# Designing a nanobody against a DUF1285 protein

The target is a DUF1285 domain-containing protein from a Gammaproteobacteria bacterium, possibly just one domain of it.

Target sequence: MSAKASVSRAGIITVPAPIRSRVLKSAYALLSHLDDVKDKRPPIQLWQPGRVTESRMRIDVDGNWFQEGAAIERLRLARLFTSILRREDDGQYYLITPVEKSRVDVEDAPFVIIGMDVRGSGSSRVITFTTNMAESVVVSDAHPLVFRAGRQEAPLPYVHVRDGLDARVSRAVYYDLMELVEEGAHEGRPWYGISAGGRFFPIQPADATPV

The binder is a 126-residue nanobody, numbered sequentially rather than by an antibody scheme.

Starting design: QVQLVESGGGLVQAGGSLRLSCAASGRTAGINAIGWFRQAQGKEREFVATILWRRGKTYYTNSVKGRFTISRDDATNTVYLQMNSLKPEDTAIYYCAALLLLVKLPLDDPDGYSYWGQGTQVTVSS

In silico complex, binder last:
Amino acid sequence: MSAKASVSRAGIITVPAPIRSRVLKSAYALLSHLDDVKDKRPPIQLWQPGRVTESRMRIDVDGNWFQEGAAIERLRLARLFTSILRREDDGQYYLITPVEKSRVDVEDAPFVIIGMDVRGSGSSRVITFTTNMAESVVVSDAHPLVFRAGRQEAPLPYVHVRDGLDARVSRAVYYDLMELVEEGAHEGRPWYGISAGGRFFPIQPADATPV
Amino acid sequence: QVQLVESGGGLVQAGGSLRLSCAASGRTAGINAIGWFRQAQGKEREFVATILWRRGKTYYTNSVKGRFTISRDDATNTVYLQMNSLKPEDTAIYYCAALLLLVKLPLDDPDGYSYWGQGTQVTVSS
């Protein structure tokens, strides 16, 4: 069967174009068994392929996926690709299969945080983010919230999701997150930061900005 | 998402006083500092004073130390610039501006300020 068909034209469901790159064909073959029966990610941590290729795929600053300039609009397909995405020690992002890794151009971060839920307060606070791929991330030591100083405008923070993949906090969620800012001790001095999961995630020193 | 509105400008004789106000509204929790800058005719915008939003520490350019006082009213999210012993060289358009958390630029660098008010004219006649 050349491609799985879904309701087309009359039911406003588009049959997807066949996947033509070797990496994408391998990814489809690998993931089709998992996607239908199990809600699990492939064990990409077990794979260390030596062959490197170019997928001609891009993730833009908003977390949208493109292949050769054409948007990948189906969320399920984008989620499949994120399930085999890994950041390597060279700082590059790859779709990982048992036989090859294929580079993806990531403009900023592969995920975007589009929602936030907050329960509790102080050190007992639980912050749960929702990514644009419908994944939940609980802010913790395993999923730290990181603030990086920026050049021109208020820079957006990041949270670690998995496999070297980060999510950039959207501007709307950033404003909600700033309502949680408090002072705390970090590196022997007062810092602005956010407490969650029994940890303090520092933003910046509270005691000075040189004139 | 942050709005700043200045008021209190006007014409005053040398040696006189004015009090400028900067009302901040919107999503103000991310503000690190509110500063006042001024721009005289034909000159670049220059730093006047700034106040840290949460800690209240103040900083002044040398030419206004002892004459100008910046303060904040937490109840109204309004920052004031009290200007005493005014001189003709203080004549300028005065702007308030907001510096957000995580901006790497110094408090006296206008390029670090993300939100600006419309400006209010201060004219000091001799």
């Amino acid at each position: 069967m050349s491609a799985k068909a879904s309701v087309s034209r009359a039911g406003i469901i588009t049959v997807p174009a066949p996947i033509r790159s070797r990496v994408l064909k391998s990814a489809y073959a690998l993931l089709s068994h998992l996607d239908d029966v199990k809600d699990k990610r492939p064990p990409i941590q077990l794979w260390q392929p030596g062959r490197v290729t170019e997928s001609r795929m891009r993730i833009d600053v908003d977390g949208n996926w493109f292949q050769e300039g054409a948007a990948i609009e189906r969320l399920r397909l984008a989620r499949l690709f994120t399930s085999i995405l890994r950041r390597e020690d060279d700082g590059q992002y790859y779709l990982i299969t048992p036989v090859e890794k294929s580079r993806v151009d990531v403009e900023d971060a592969p995920f975007v945080i589009i929602g936030m839920d907050v329960r509790g307060s102080g050190s007992s606070r639980v912050i749960t983010f929702t990514t644009n791929m419908a994944e939940s991330v609980v802010v913790s030591d395993a999923h730290p919230l990181v603030f990086r100083a920026g050049r021109q405008e208020a820079p957006l923070p990041y949270v670690h999701v998995r496999d070297g993949l980060d999510a950039r906090v959207s501007r709307a969620v950033y404003y909600d997150l700033m309502e949680l800012v408090e002072e705390g001790a970090h590196e022997g001095r007062p810092w602005y930061g956010i407490s969650a999961g029994g940890r303090f995630f520092p933003i910046q020193p509270a005691d000075a900005t040189p004139v | 998402q942050v709005q700043l509105v200045e008021s209190g400008g006007g014409l005053v004789q040398a040696g006189g006083s004015l009090r400028l106000s900067c009302a901040a509204s919107g999503r103000t929790a991310g503000i690190n500092a509110i500063g006042w800058f001024r721009q005289a005719q034909g000159k670049e915008r220059e730093f006047v004073a700034t106040i840290l939003w949460r800690r209240g520490k103040t900083y002044y350019t040398n030419s206004v130390k002892g004459r100008f006082t910046i303060s904040r009213d937490d109840a109204t999210n309004t920052v004031y610039l009290q200007m005493n012993s005014l001189k003709p060289e203080d004549t300028a358009i005065y702007y308030c501006a907001a510096l957000l958390l995580l901006v790497k630029l110094p408090l006296d660098d206008p390029d670090g300020y993300s939100y600006w008010g419309q400006g209010t004219q201060v004219t000091v006649s001799s």

The site spans a target loop from F147 to A154, a helix bearing Y175, M178 and E179, the strand residues E183, Y192, I203 and Q204, and the C-terminal tail. All structures and binding changes here are computed by a model, not measured. Each trial alters the running best, initially the starting design, and is compared with it.

## Trial 1: A29→F and V103→Y

A29 in CDR1 rests against target M178 and E179, while V103 in CDR3 only grazes the target loop around E153. The pair is predicted to diminish binding sharply, and no reliable complex emerges. An aromatic ring may be too bulky at either position, but the two effects cannot be separated.

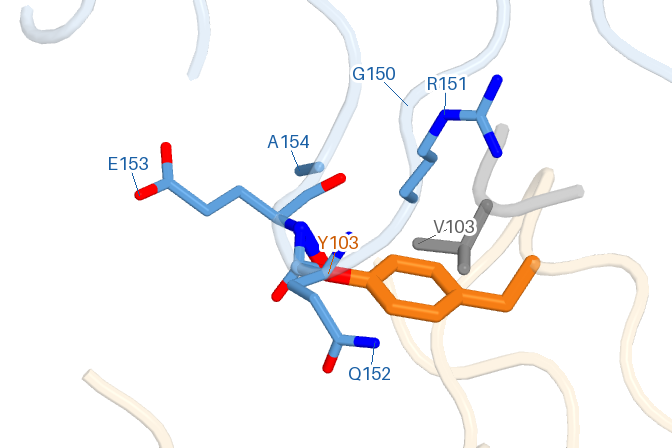
V103→Y beside target G150 to A154, with the old side chain gray, the new one orange and target residues blue. Only one of the repeated predictions is pictured each time, with dashes for its possible hydrogen bonds; the description keeps to bonds found in a majority of the models.

## Trial 2: R55→P and L105→N

R55 in CDR2 forms a salt bridge with target E183 and touches A206 and D207. L105 in CDR3 brushes target R151 and T209. This variant is predicted to bind far worse, and its placement is uncertain. Proline cannot keep the salt bridge and constrains the backbone, which could explain the loss, though the asparagine may contribute.

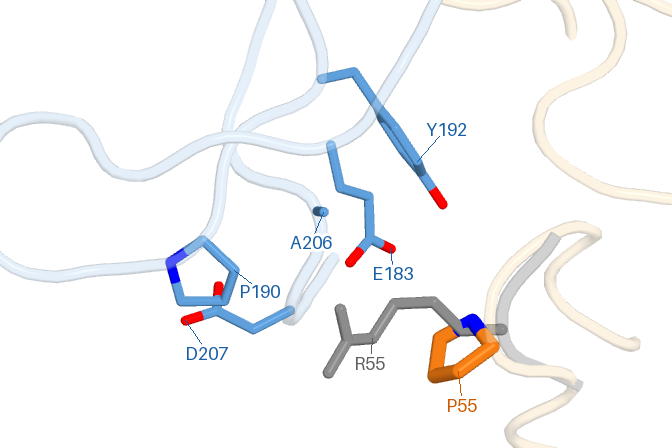
R55→P, overlaid on the earlier pose, near target E183, A206 and D207.

## Trial 3: L102→K

L102 in CDR3 nestles among target F147, A149, P155 and I203, and its backbone hydrogen bonds to G150 and Q204. Lysine is computed to be highly unfavorable, with no convincing docked structure. The likely cost is stripping water from a charged group to place it in a hydrophobic pocket.

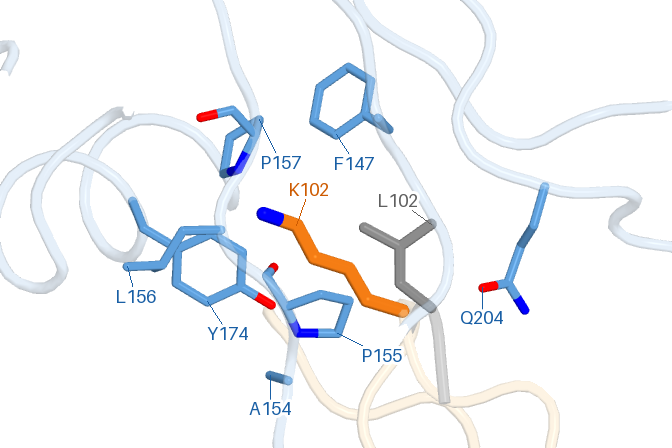
L102→K, overlaid on the earlier pose, among target F147, P155, Y174 and Q204.

## Trial 4: K104→N

K104 in CDR3 lies against target A149 and shares a backbone hydrogen bond with G150. With asparagine, the nanobody is predicted to bind much worse and cannot be placed reliably. Asparagine could make the same backbone bond, so the contacts offer no clear explanation, although lysine's long aliphatic stem may matter.

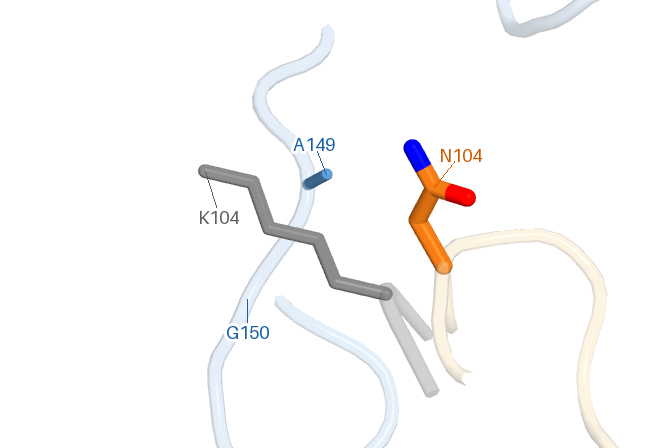
K104→N, overlaid on the earlier pose, beside target A149 and G150.

## Trial 5: L101→M and L105→F

Both substitutions fall in CDR3, where L101 presses on target Y192 and Q204 and L105 hardly reaches R151 and T209. Together they are predicted to boost binding, and both enter the running best.

M101 keeps the leucine's partners, and F105 now rests on target R151. Elsewhere, binder N32 gains a hydrogen bond to target Q204, while binder Y115 loses one to Y175. An aromatic face suits arginine, and flexible methionine may settle better against Y192, but neither substitution can be credited alone.

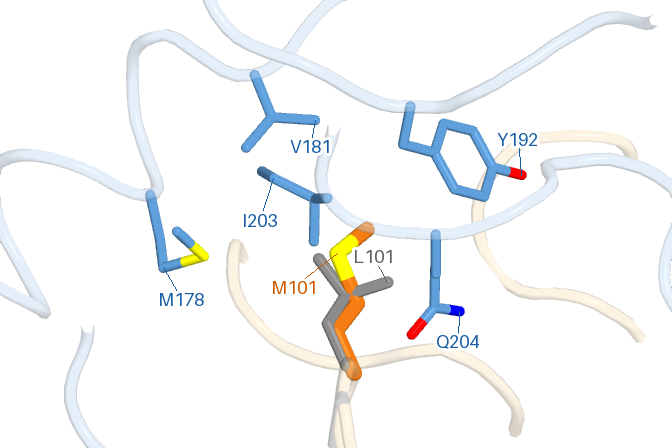
L101→M among target M178, V181, Y192, I203 and Q204.

## Trial 6: A29→D

The methyl group of binder A29 meets the target helix at M178 and E179. Aspartate is predicted to diminish binding greatly, leaving no dependable model of the complex. A carboxylate here would probably be repelled by E179 and poorly solvated against M178.

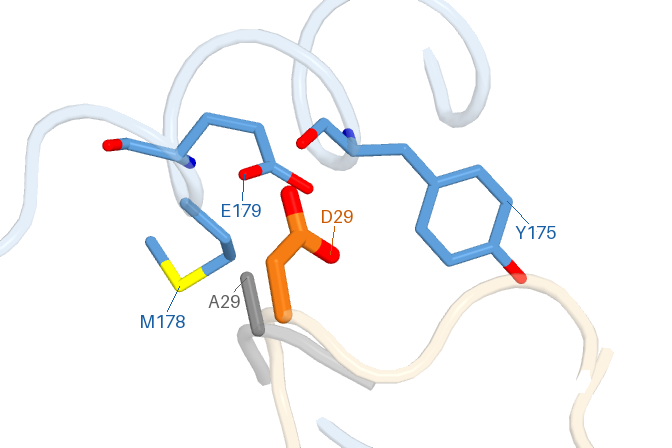
A29→D, overlaid on the earlier pose, near target Y175, M178 and E179.

## Trial 7: N32→D

N32 in CDR1 hydrogen bonds to target Q204. Exchanging its amide for an acid is computed to be strongly unfavorable, and the binding geometry becomes uncertain. Since the side chains have nearly the same shape, the added charge or the lost hydrogen bond donor is the probable cause.

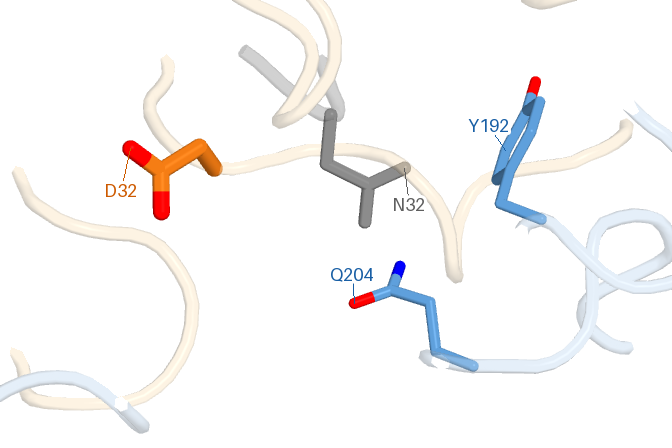
N32→D beside target Y192 and Q204.

## Trial 8: R55→Y

In the running best, binder R55 pairs with target E183 and leans on Y192 and A206. The tyrosine variant is predicted to bind far worse. Y55 touches target A206 and D207 and makes a backbone hydrogen bond to Y192, while binder V103 gains contact with A154. The salt bridge is gone, however, and these neutral contacts apparently cannot replace it.

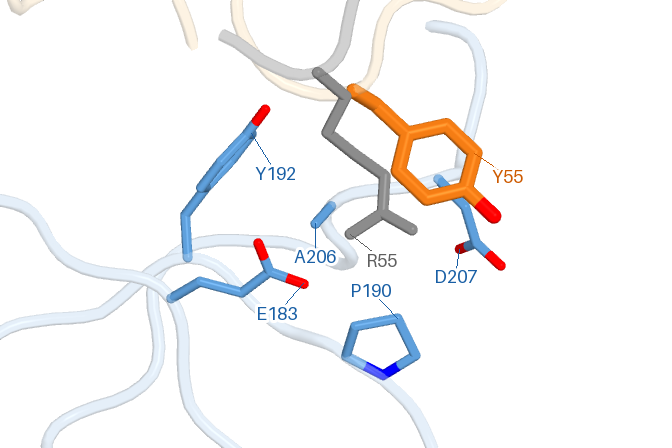
R55→Y among target E183, P190, Y192, A206 and D207.

## Trial 9: R54→I

R54 in CDR2 stretches across target V181 and Y192. Isoleucine is predicted to diminish binding. It keeps Y192 but loses V181, and the hydrogen bond from binder N32 to target Q204 also disappears. This arginine has no salt bridge to the target, so its value may lie in its reach.

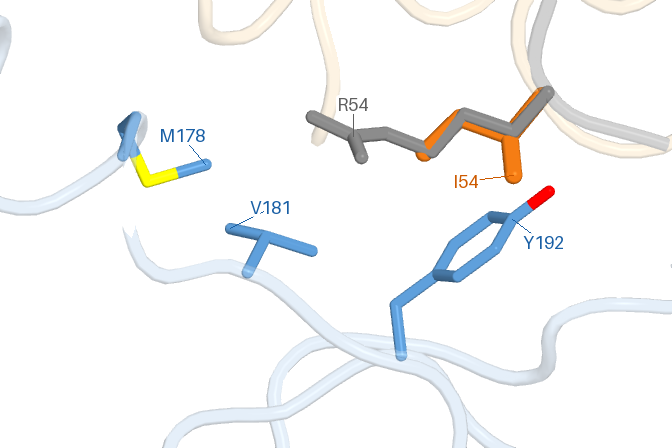
R54→I near target M178, V181 and Y192.

## Trial 10: G30→S and N32→G

Within CDR1, G30 skims target M178 and N32 bonds to target Q204. The combination is computed to be very unfavorable and yields no trustworthy pose. Glycine at 32 has no side chain to offer Q204, a plausible cause, but the serine's own effect is unknown.

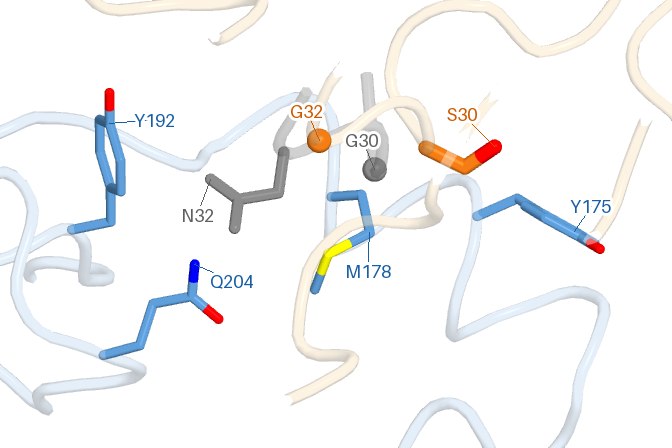
G30→S and N32→G with target Y175, M178, Y192 and Q204.

## Trial 11: R54→F and L102→Y

Binder R54 covers target V181 and Y192, and binder L102 occupies the pocket by F147 and I203. With both made aromatic, the design is predicted to bind much worse and has no well-defined position on the target. Tyrosine may be too large or polar for the pocket, and losing R54 may add to the cost.

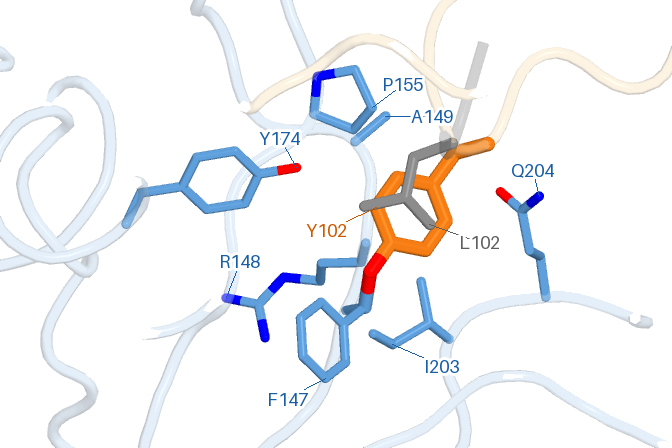
L102→Y among target F147, A149, P155, Y174 and I203.

## Trial 12: K104→F

Binder K104 touches target A149, and its backbone now bonds to both G150 and R151. Phenylalanine is predicted to diminish binding severely, with no secure placement. As both a small polar residue and a large hydrophobic one fare badly, lysine's flexibility or charge may be needed. The contacts do not say which.

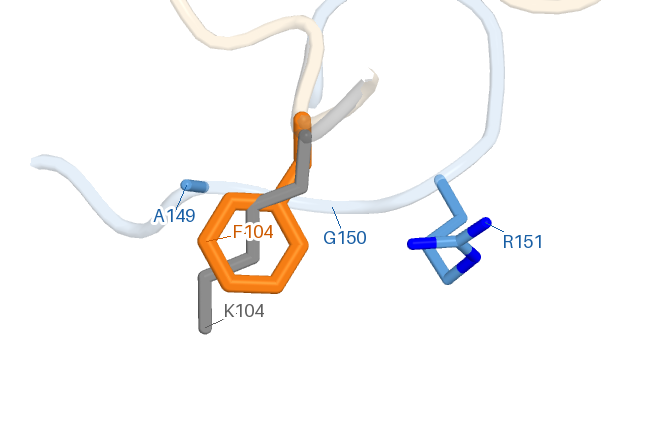
K104→F, overlaid on the earlier pose, beside target A149, G150 and R151.

## Trial 13: V103→A and F105→E

Binder V103 lightly meets target G150 and Q152 to A154, and binder F105 lies on R151. These substitutions are computed to be highly unfavorable, and no reliable interface forms. Glutamate could in principle pair with R151, but it gives up the ring's packing and brings negative charge toward a loop containing E153. Trimming the valine may also hurt.

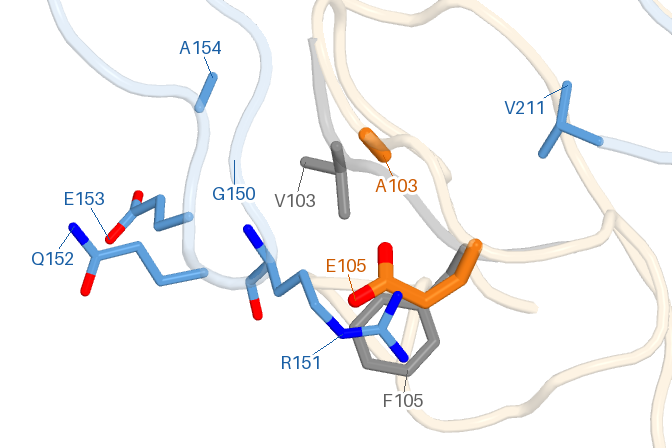
V103→A and F105→E, overlaid on the earlier pose, with target G150 to A154 and V211.

## Trial 14: A29→P and Y115→F

Binder A29 sits on target M178 and E179, while Y115 in CDR3 now hydrogen bonds to target E153. The variant is predicted to bind worse. P29 keeps alanine's contacts and binder R27 gains a salt bridge to target E179, but F115 has no stable partner and binder L107 leaves T209. The missing hydroxyl may be responsible, though proline could also strain CDR1.

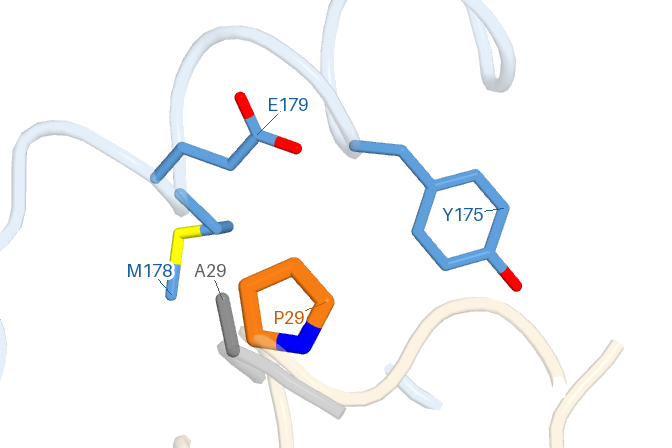
A29→P beside target Y175, M178 and E179.

## Trial 15: G30→T

Binder G30, lacking a side chain, makes only glancing contact with target M178. Threonine is predicted to boost binding greatly, and it joins M101 and F105 in the running best.

T30 fits against target Y175 and M178. Binder Y59 gains contact with target P210, and binder L102 takes over A154 from L100. Meanwhile, binder R27 loses its salt bridge to target D176, and binder L107 parts from T209. Threonine seems to fill vacant space against the helix, outweighing those losses.

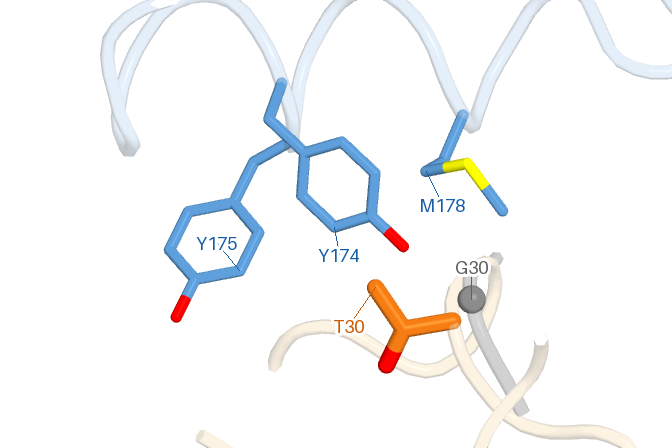
G30→T beside target Y174, Y175 and M178.

## Trial 16: V103→I

In the new running best, binder V103 rests against target Q152. Isoleucine adds just one carbon, yet it is computed to be strongly unfavorable, and the complex is no longer well defined. There may be little spare room beside the loop, but the contacts do not explain so large an effect.

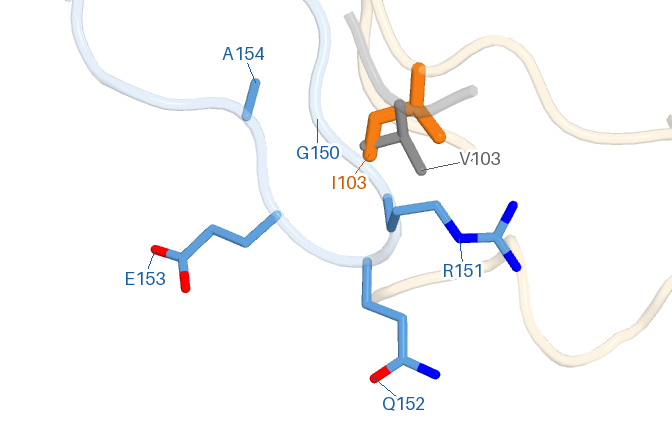
V103→I, overlaid on the earlier pose, along target G150 to A154.

## Trial 17: L102→V and F105→Y

Binder L102 is surrounded by target F147, A149, A154 and I203, and binder F105 lies over R151 and Q152. Although both substitutions are conservative, the variant is predicted to bind far worse, with no credible pose. Valine may be too short for the pocket, or tyrosine's hydroxyl may be poorly accommodated.

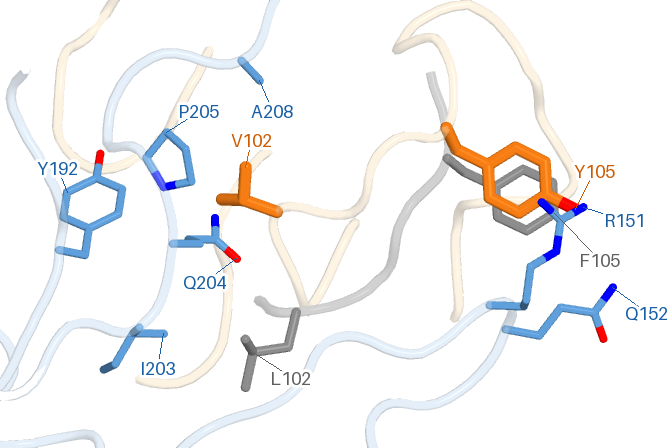
L102→V and F105→Y, overlaid on the earlier pose, with target R151, Q152, I203 and Q204.

## Trial 18: Y59→W

Y59 in CDR2 hydrogen bonds to the backbone of target A208 and touches P210. Tryptophan is predicted to leave binding about the same, so the running best keeps tyrosine. W59 makes no lasting target contact, binder K104 gains packing against G150, and binder V103 loses its packing against Q152. The tail contacts of Y59 probably contribute little.

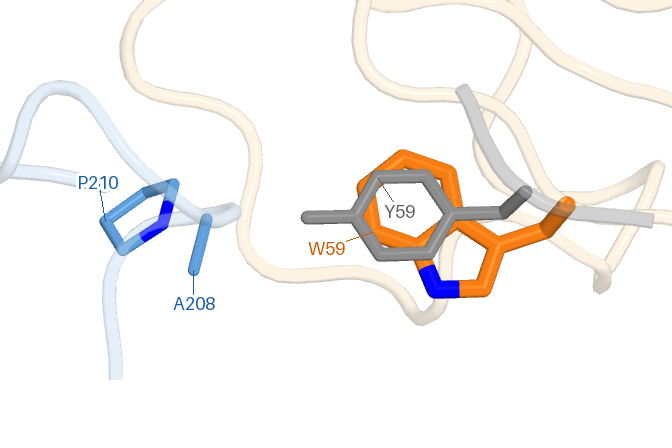
Y59→W near target A208 and P210.

## The final design: G30→T, L101→M and L105→F

The overall best is the design from trial 15. It is predicted to bind far better than the start, and its interface is modelled with confidence.

Final sequence: QVQLVESGGGLVQAGGSLRLSCAASGRTATINAIGWFRQAQGKEREFVATILWRRGKTYYTNSVKGRFTISRDDATNTVYLQMNSLKPEDTAIYYCAALLMLVKFPLDDPDGYSYWGQGTQVTVSS

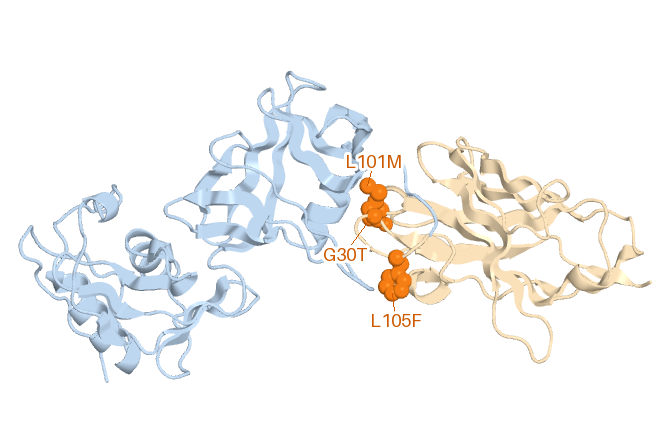
The final complex, with the target pale blue, the binder pale orange and side chains that differ from the start as orange spheres.

## What this target wants from a binder

The predictions favor a closely fitted CDR3. Binder L102 supplies a medium-sized hydrophobic side chain to the pocket at target F147 and I203, and the backbones of L102 and K104 bond to target G150. Valine is preferred at binder position 103 and lysine at 104. M101 and F105 are favored as a pair, placing methionine against target M178, Y192 and Q204 and a ring over R151 and Q152.

In CDR1, they favor a small neutral residue at 29, threonine at 30 against target Y175 and M178, and an amide at 32 for target Q204. In CDR2, they favor arginine at 54, apparently for its reach across target V181 and Y192, and at 55 for the salt bridge to target E183. Binder position 59 looks more tolerant.

The predictions argue against acids at binder positions 29 and 32, lysine in the hydrophobic pocket, extra bulk at 103, and replacing R54, R55 or K104. Along binder residues 102 to 104, even a conservative substitution can carry a large predicted cost.